# Designing a minibinder for a DUF2147 domain protein

A phenylalanine on one strand of the target anchors a greasy patch, flanked by lysines and arginines. The target is a DUF2147 domain-containing protein from Bacteroidota, and the binder is a 71-residue, three-helix miniprotein. Every structure and binding effect here is a computational prediction, with no experimental measurement behind it.

Target sequence: MKYLIVIFLGLWTSVGAFGQSKSDAILGQYWINNKEGRIQIYKRNQCYYGKIVWRRVPRKDSENPDPQLRSRRVLGITFLYNFTYDDGEWIGGKVYNINNGRTYSGKLWLEDGGKTLKMRGYIGYSLFGKTMRLQRVSR

Starting binder: DIEALLLAAYDLYFDDIDPDEDVEDDVEILLSNAEELIEKYGPNNPEAKILRSSIYSIAKEILKRHREAQQ

Computed backbone of the complex, before any changes:
């Protein structure tokens, strides 16, 4: 009889399903800018953040509204900040756009079984907004 | 002030081309949210009239610019 093997396999699948909260599903790395960059979503103090962790082409934060920040590299900056999880979405945070130096209200959510991050920056109670479709980095 | 929002929206949509933008989502959300707001204010409200006259032009330009960037 072969029940020990079956029990071992069943435990394996249960541990995988048990080990992740819904709010932490967003954690990880995502491709941005047509795979010209990568971002990392991380958690700190019950809030979620996003930082630039790799770029193919180095860039300065030259559009930043603070002149003292314009010479800094964009690599390593946090451009998504203060998001909180609420019923399938990450809300209440901000999106800093390095291309124009503007900061927008933000909303994040997952699609395609967590393989796709949707990142929306908006104004006017969400009336006007851009939504980015970002693929999760495979391990 | 809807006119100030429309100016800011033009900056949001048209300042640069974002290769990761989900254009179909953006147009769908834009039209749905605008109709909801127009209904809330009423069709004779001056700000609702400004929004309605602008919204389809904005949606059309979003689609046009992304089509051209793919070519």
């Amino acid at each position: 009889m072969k029940y020990l093997i079956v029990i071992f396999l069943g435990l394996w699948t249960s541990v995988g399903a048990f080990g992740q909260s819904k709010s932490d599903a967003i954690l990880g790395q995502y491709w941005i800018n047509n795979k010209e960059g990568r971002i990392q979503i991380y958690k700190r103090n019950q809030c979620y953040y996003g930082k630039i962790v790799w770029r193919r082409v180095p860039r300065k934060d030259s559009e930043n509204p603070d002149p003292q920040l314009r010479s800094r590299r964009v690599l390593g900056i946090t451009f998504l900040y203060n998001f909180t999880y609420d019923d399938g979405e990450w809300i209440g945070g901000k999106v800093y756009n390095i291309n124009n130096g503007r900061t927008y209200s933000g909303k994040l959510w997952l699609e395609d079984g967590g393989k796709t991050l949707k990142m929306r920056g908006y104004i006017g109670y969400s009336l006007f907004g851009k939504t980015m479709r970002l693929q999760r980095v495979s391990r | 002030d809807i006119e100030a929002l429309l100016l800011a929206a033009y900056d949001l949509y048209f300042d640069d081309i974002d290769p990761d933008e989900d254009v179909e989502d953006d147009v769908e959300i834009l039209l749905s949210n605008a109709e909801e707001l127009i209904e809330k204010y009423g069709p004779n409200n001056p700000e609702a009239k400004i929004l309605r006259s602008s919204i389809y032009s904005i949606a059309k330009e979003i689609l046009k610019r992304h089509r051209e960037a793919q070519q």

In the starting model, binder helices 1 and 2 gather around target Phe128, while the acidic loop between them runs along target Lys130 to Leu134. Each candidate is compared with the parent sequence, the best design so far. Mutations always refer to the binder.

## Y13L + I29T

Binder Tyr13 rests against target Phe128 and Gly129 and hydrogen-bonds to the Gly129 backbone. Binder Ile29 leans on target Arg120. What is the predicted binding outcome of Y13L + I29T?

Result: A large reduction. The model cannot place the binder reliably. Leucine lacks tyrosine's ring and hydroxyl, and threonine offers less greasy surface than isoleucine, so either could be responsible.

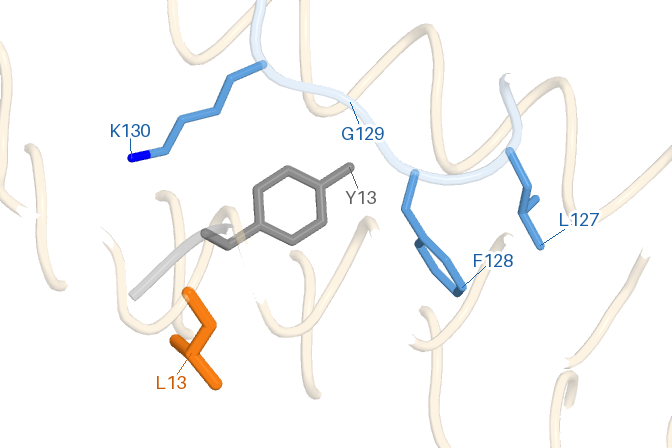
Y13L overlaid on the parent pose near target Phe128 and Gly129, with the old side chain gray, the new one orange and target residues blue. These views use one predicted model apiece and draw its polar contacts as dashes; the text counts only contacts that most of the models share.

## A34R + I58A

Binder Ala34 grazes target Leu127, and binder Ile58 grazes target Phe128. Does A34R + I58A compromise predicted recognition of the target?

Result: Yes, recognition is compromised. Neither new residue keeps a steady contact. Binder Ile55 gains packing on the patch, but binder Leu5 leaves target Gly124. Adding charge and removing bulk may both suit this greasy area poorly.

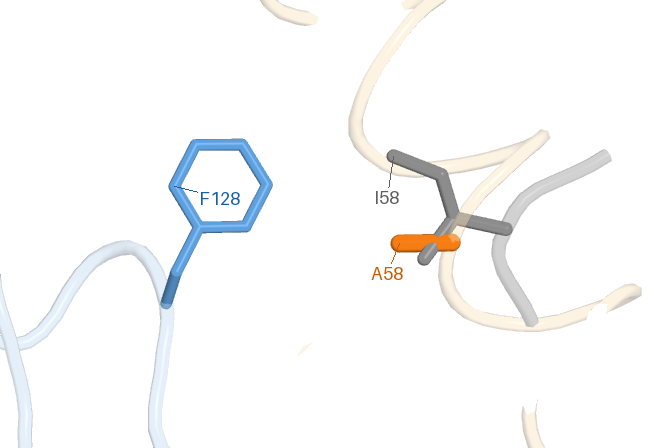
I58A beside target Phe128.

## D20G + N33Q

Binder Asp20 nestles against target Ile32, Met132 and Leu134 and hydrogen-bonds to the backbone of target Asn33, Asn34 and Arg133. The binder's own Asn33 touches target Leu127 and bonds to the Ser126 backbone. How does D20G + N33Q alter predicted recognition?

Result: Recognition worsens sharply, and no dependable pose emerges. Glycine probably removes an anchor and loosens the loop, while the longer glutamine may overshoot its partner.

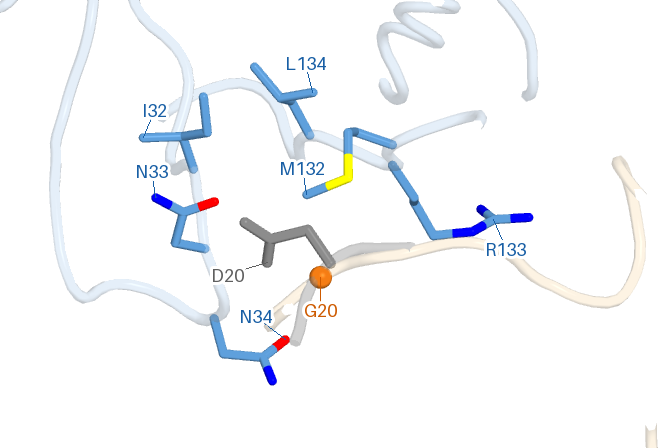
D20G with target Ile32, Asn33, Asn34 and Met132 to Leu134.

## Y13F + I29V

Each mutation trims one small group, from binder Tyr13 at target Phe128 and Gly129 and from binder Ile29 at target Arg120. Is this variant expected to bind worse?

Result: Yes, much worse. The binder shifts, leaving its Phe13 without steady contact and its Val29 only brushing target Arg120. The lost hydroxyl may have held helix 1 in register, though valine could contribute too.

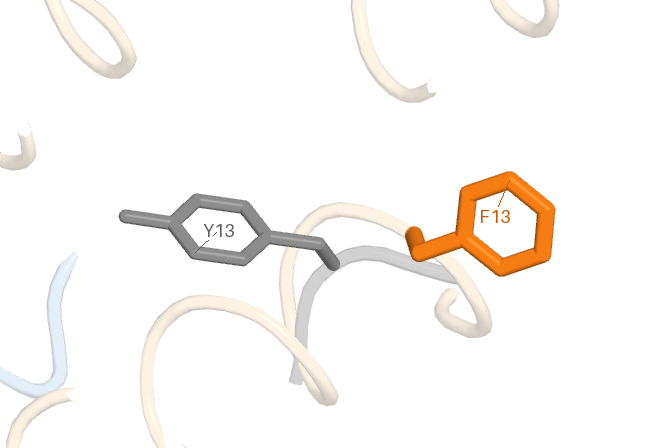
Y13F with the two binders superimposed and no target residue near enough to draw.

## D16A + A34L

Binder Asp16 hydrogen-bonds to target Asn99 and holds target Lys130 through a salt bridge and a backbone hydrogen bond. Binder Ala34 skims target Leu127. What is the predicted binding outcome of D16A + A34L?

Result: A steep reduction, with the binder's placement uncertain. Alanine cannot pair with lysine's charge, a plausible cause, and position 34 may also have little room for a larger side chain.

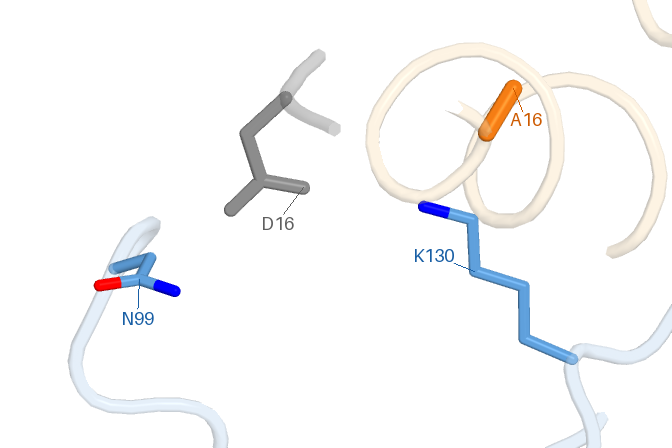
D16A overlaid on the parent pose beside target Asn99 and Lys130.

## L6M + E21L

Binder Leu6 sits against target Phe128, and binder Glu21 against target Lys130 and Met132. Does L6M + E21L compromise computed recognition?

Result: Yes, severely. Binder Leu21 keeps both neighbours, but the pose moves, and binder Met6 and Ala9 lose their hold on target Phe128. Flexible methionine may fit less snugly, and losing an acid may weaken attraction to this basic surface.

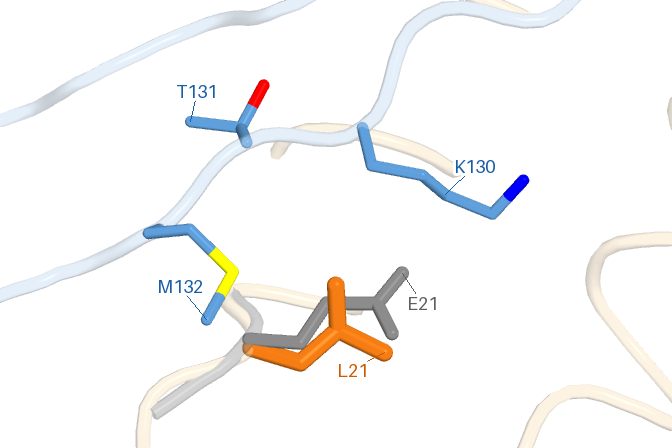
E21L beside target Lys130, Thr131 and Met132.

## D20N + I55P

Binder Asp20 ties the loop to the target backbone at Asn33, Asn34 and Arg133. Binder Ile55, in helix 3, just reaches target Phe128. How does D20N + I55P alter modelled recognition?

Result: Recognition worsens greatly. Binder Asn20 preserves the hydrogen bonds but loses packing on target Ile32 and Leu134, and binder Pro55 has no steady contact. The missing charge may matter, but proline also tends to break helices.

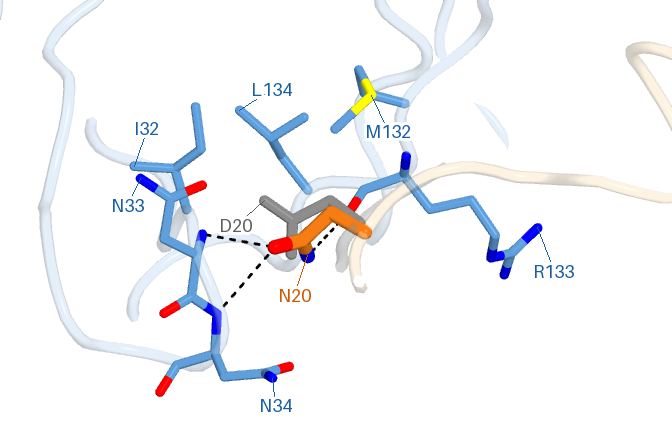
D20N among target Ile32, Asn33, Asn34 and Met132 to Leu134.

## D18Y + L30T

Binder Asp18 forms a salt bridge with target Lys130 and touches Met132. Binder Leu30 presses on target Phe128. Is this variant predicted to bind worse?

Result: Yes, far worse. Both new residues keep the old packing partners and add hydrogen bonds, binder Tyr18 to target Asn97 and binder Thr30 to the target Leu127 backbone. These apparently cannot repay a lost salt bridge, a smaller greasy side chain and the broken link from binder Asp16 to target Asn99.

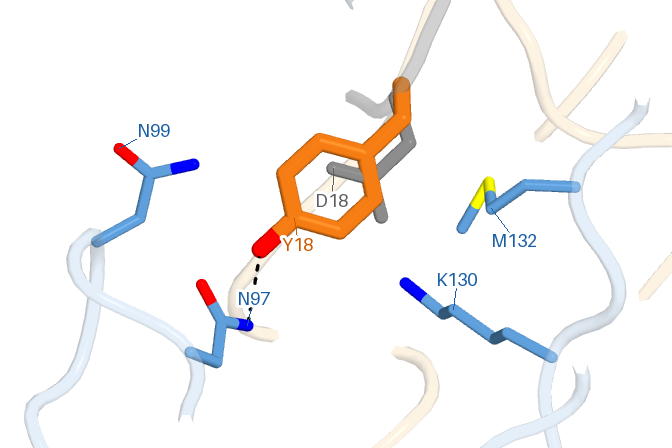
D18Y near target Asn97, Asn99, Lys130 and Met132.

## D11M + L51F

Binder Asp11 pairs with the charge of target Arg102, and binder Leu51 lies against target Leu127. What is the predicted binding outcome of D11M + L51F?

Result: A reduction. Binder Met11 finds no steady partner, Phe51 only grazes target Leu127, and binder Leu12 lets go of target Lys130. Arginine likely prefers an acid opposite it, although the ring at 51 may also fit poorly.

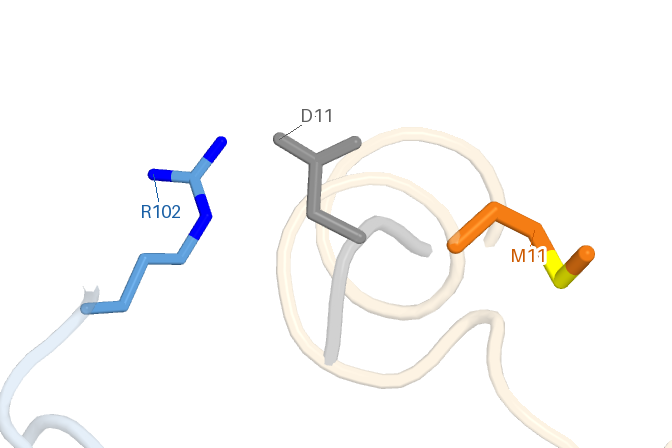
D11M beside target Arg102.

## L12W + D18I

Binder Leu12 fits among target Tyr104, Phe128, Gly129 and Lys130, and binder Asp18 bridges to that same lysine. Does L12W + D18I compromise predicted recognition?

Result: Yes, badly, and the model settles on no trustworthy arrangement. Tryptophan may be too large for the space, while isoleucine, like tyrosine earlier, removes the charge at 18.

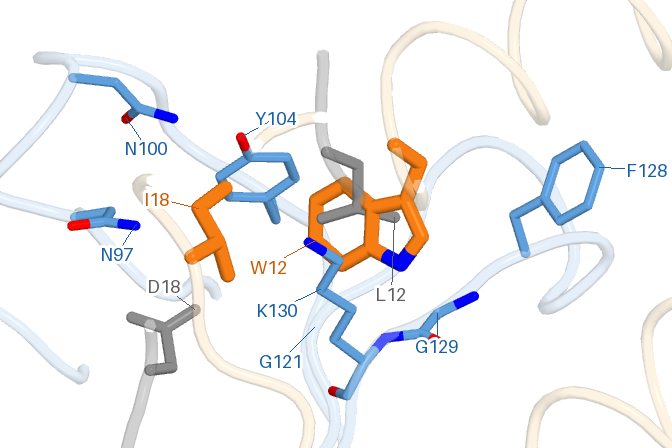
L12W + D18I near target Tyr104, Phe128, Gly129 and Lys130.

## Y13F + D15S

Binder Tyr13 hydrogen-bonds to the target Gly129 backbone, and binder Asp15 forms a salt bridge with target Arg102. How does Y13F + D15S alter computed recognition?

Result: Recognition worsens sharply, with no reliable pose. All three candidates lacking the tyrosine hydroxyl fare very poorly, which suggests it matters, though each carries a second mutation. Here that mutation also removes a charge pair.

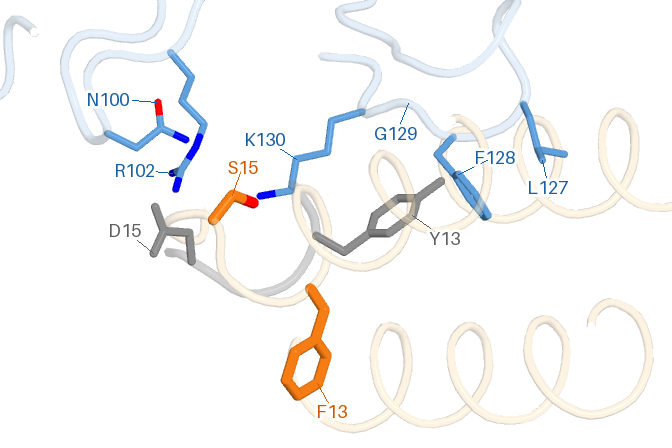
Y13F + D15S overlaid on the parent pose near target Arg102, Phe128 and Gly129.

## I2L + L37I

Binder Ile2 has no steady target contact, and binder Leu37 only brushes target Leu127. Is this variant expected to bind worse?

Result: No, better, and it becomes the parent sequence. Binder Leu2 stays clear of the target, but Ile37 now packs against target Leu127. Binder Leu51 and Ile55 also settle onto target Phe128. A closer fit around the greasy patch is the likely reason, though neither mutation is tried alone.

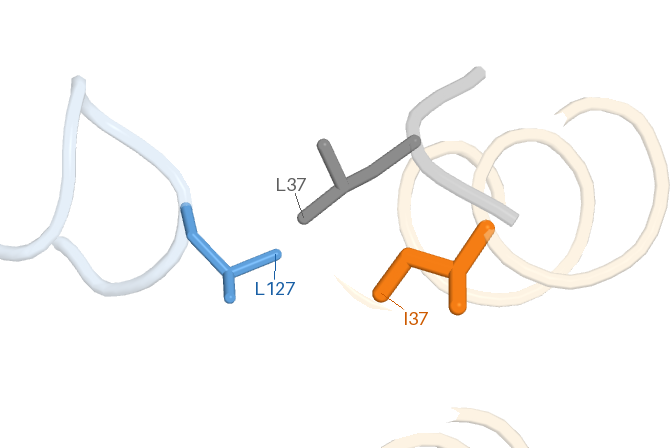
L37I beside target Leu127.

## A8L + E21S

In the new parent, binder Ala8 skims target Ile123 and binder Glu21 rests on target Lys130. What is the predicted binding outcome of A8L + E21S?

Result: A large reduction, leaving the binder's position in doubt. Leucine may crowd helix 1 against the target, and serine, like leucine before it at 21, takes an acid from the loop.

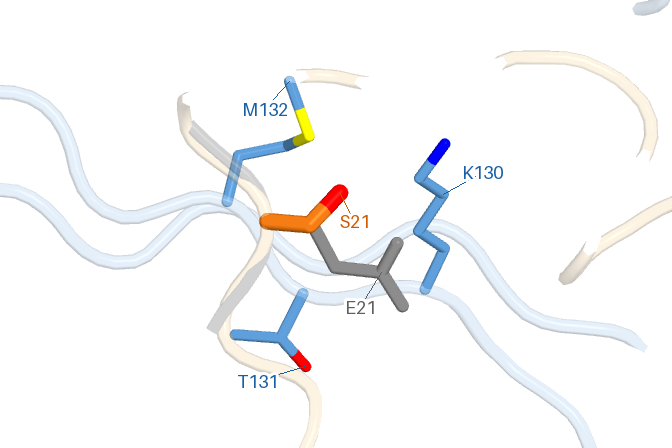
E21S beside target Lys130, Thr131 and Met132.

## D16M + D22G

Binder Asp16 hydrogen-bonds to target Asn99. Binder Asp22 forms salt bridges with target Lys118 and Arg133 and pairs backbone to backbone with Thr131. Does D16M + D22G compromise modelled recognition?

Result: Yes, heavily, and no convincing complex forms. Two acids disappear, and glycine's flexibility probably unsettles the strand-like pairing.

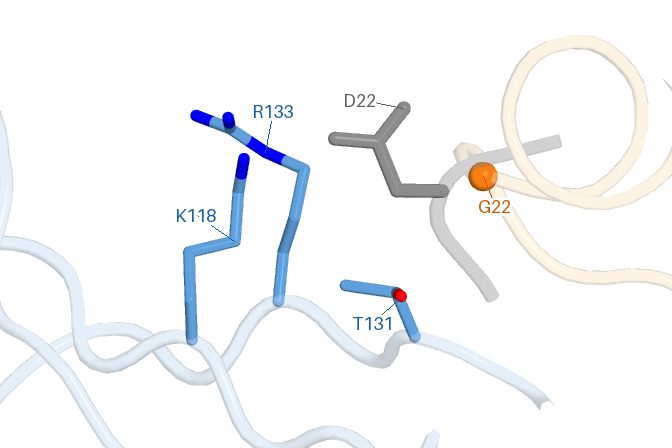
D22G with target Lys118, Thr131 and Arg133.

## D11E + D25E

Binder Asp11 forms a salt bridge with target Arg102, and binder Asp25 forms one with target Lys118. How does D11E + D25E alter predicted recognition?

Result: Recognition improves, and this candidate becomes the parent sequence, retaining I2L + L37I. Both salt bridges survive, and binder Asp16 regains a backbone hydrogen bond to target Lys130. Longer acids may reach their partners more comfortably, but binder Glu25 also approaches the like charge of target Glu111, so the contacts explain the gain only partly.

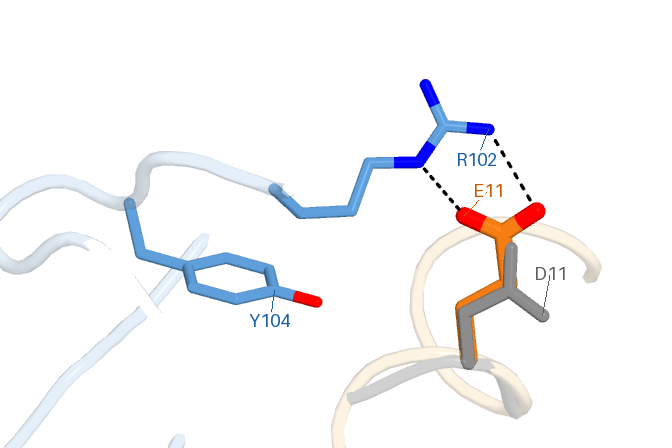
D11E near target Arg102 and Tyr104.

## D15I + P19E

Binder Asp15 now hydrogen-bonds to target Asn100, and binder Pro19 lies against target Asn33 and Asn34. Is this variant predicted to bind worse?

Result: Yes, far worse. The pose shifts, binder Ile15 loses steady contact, and binder Glu19 bonds to target Asn97 and Asn99, while binder Asp16 loses its links to target Asn99 and Lys130. Proline's stiffness and the acid at 15 may both keep the loop aligned, and an acid added elsewhere does not compensate.

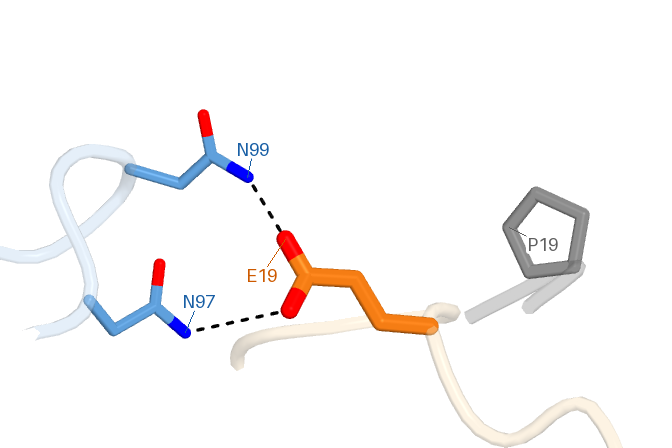
P19E near target Asn97 and Asn99, with the two binders superimposed.

## E25W + L51V

Binder Glu25 pairs with target Lys118 close to Glu111, and binder Leu51 contacts target Leu127 and Phe128. What is the predicted binding outcome of E25W + L51V?

Result: A steep reduction, with no credible placement. Tryptophan removes the charge repulsion but also the salt bridge, and valine may fall short of the greasy patch.

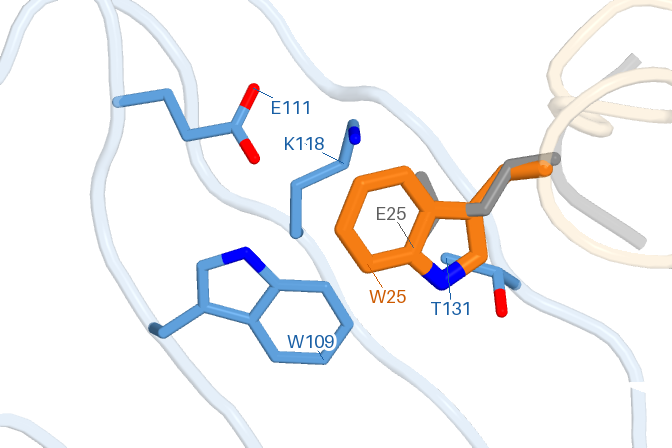
E25W near target Trp109, Glu111, Lys118 and Thr131.

## What this target wants

The best design carries I2L + L37I + D11E + D25E. It is predicted to bind far better than the start, and its interface is modelled with confidence.

Final binder: DLEALLLAAYELYFDDIDPDEDVEEDVEILLSNAEEIIEKYGPNNPEAKILRSSIYSIAKEILKRHREAQQ

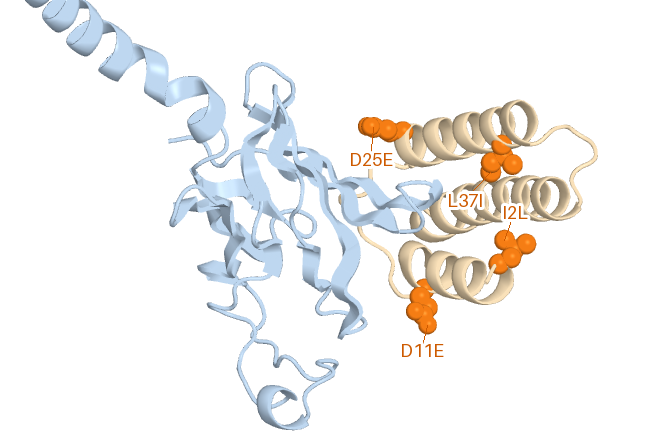
The final complex, with the target pale blue, the binder pale orange and the mutated side chains as orange spheres.

Because the mutations come in pairs, preferences at single positions are inferences. Around target Leu127 and Phe128, the predictions favor closely fitted aliphatic side chains: binder Leu5, Leu6, Ala9, Leu12, Leu30, Leu51, Ile55 and Ile58. Isoleucine at 37 is also favored, although its contact with target Leu127 does not persist in the final model. Binder Tyr13 and Asn33 add hydrogen bonds to the neighbouring target backbone, and binder Ile29 packs on target Arg120.

Along the basic surface, the predictions favor well-placed acids. Binder Glu11 meets target Arg102, Asp16 and Asp18 meet target Lys130, Asp22 and Glu25 meet target Lys118, and Asp26 meets target Arg120. Binder Asp20 and Asp22 fasten the loop to the target backbone, supported by binder Asp15, Pro19 and Glu21.

The predictions disfavor neutralising these acids, removing the Tyr13 hydroxyl, enlarging binder positions 8, 12 or 34, shrinking the greasy side chains, and putting glycine in the loop or proline in helix 3. Both predicted gains come from mutations that keep a side chain's chemistry and adjust its shape or reach.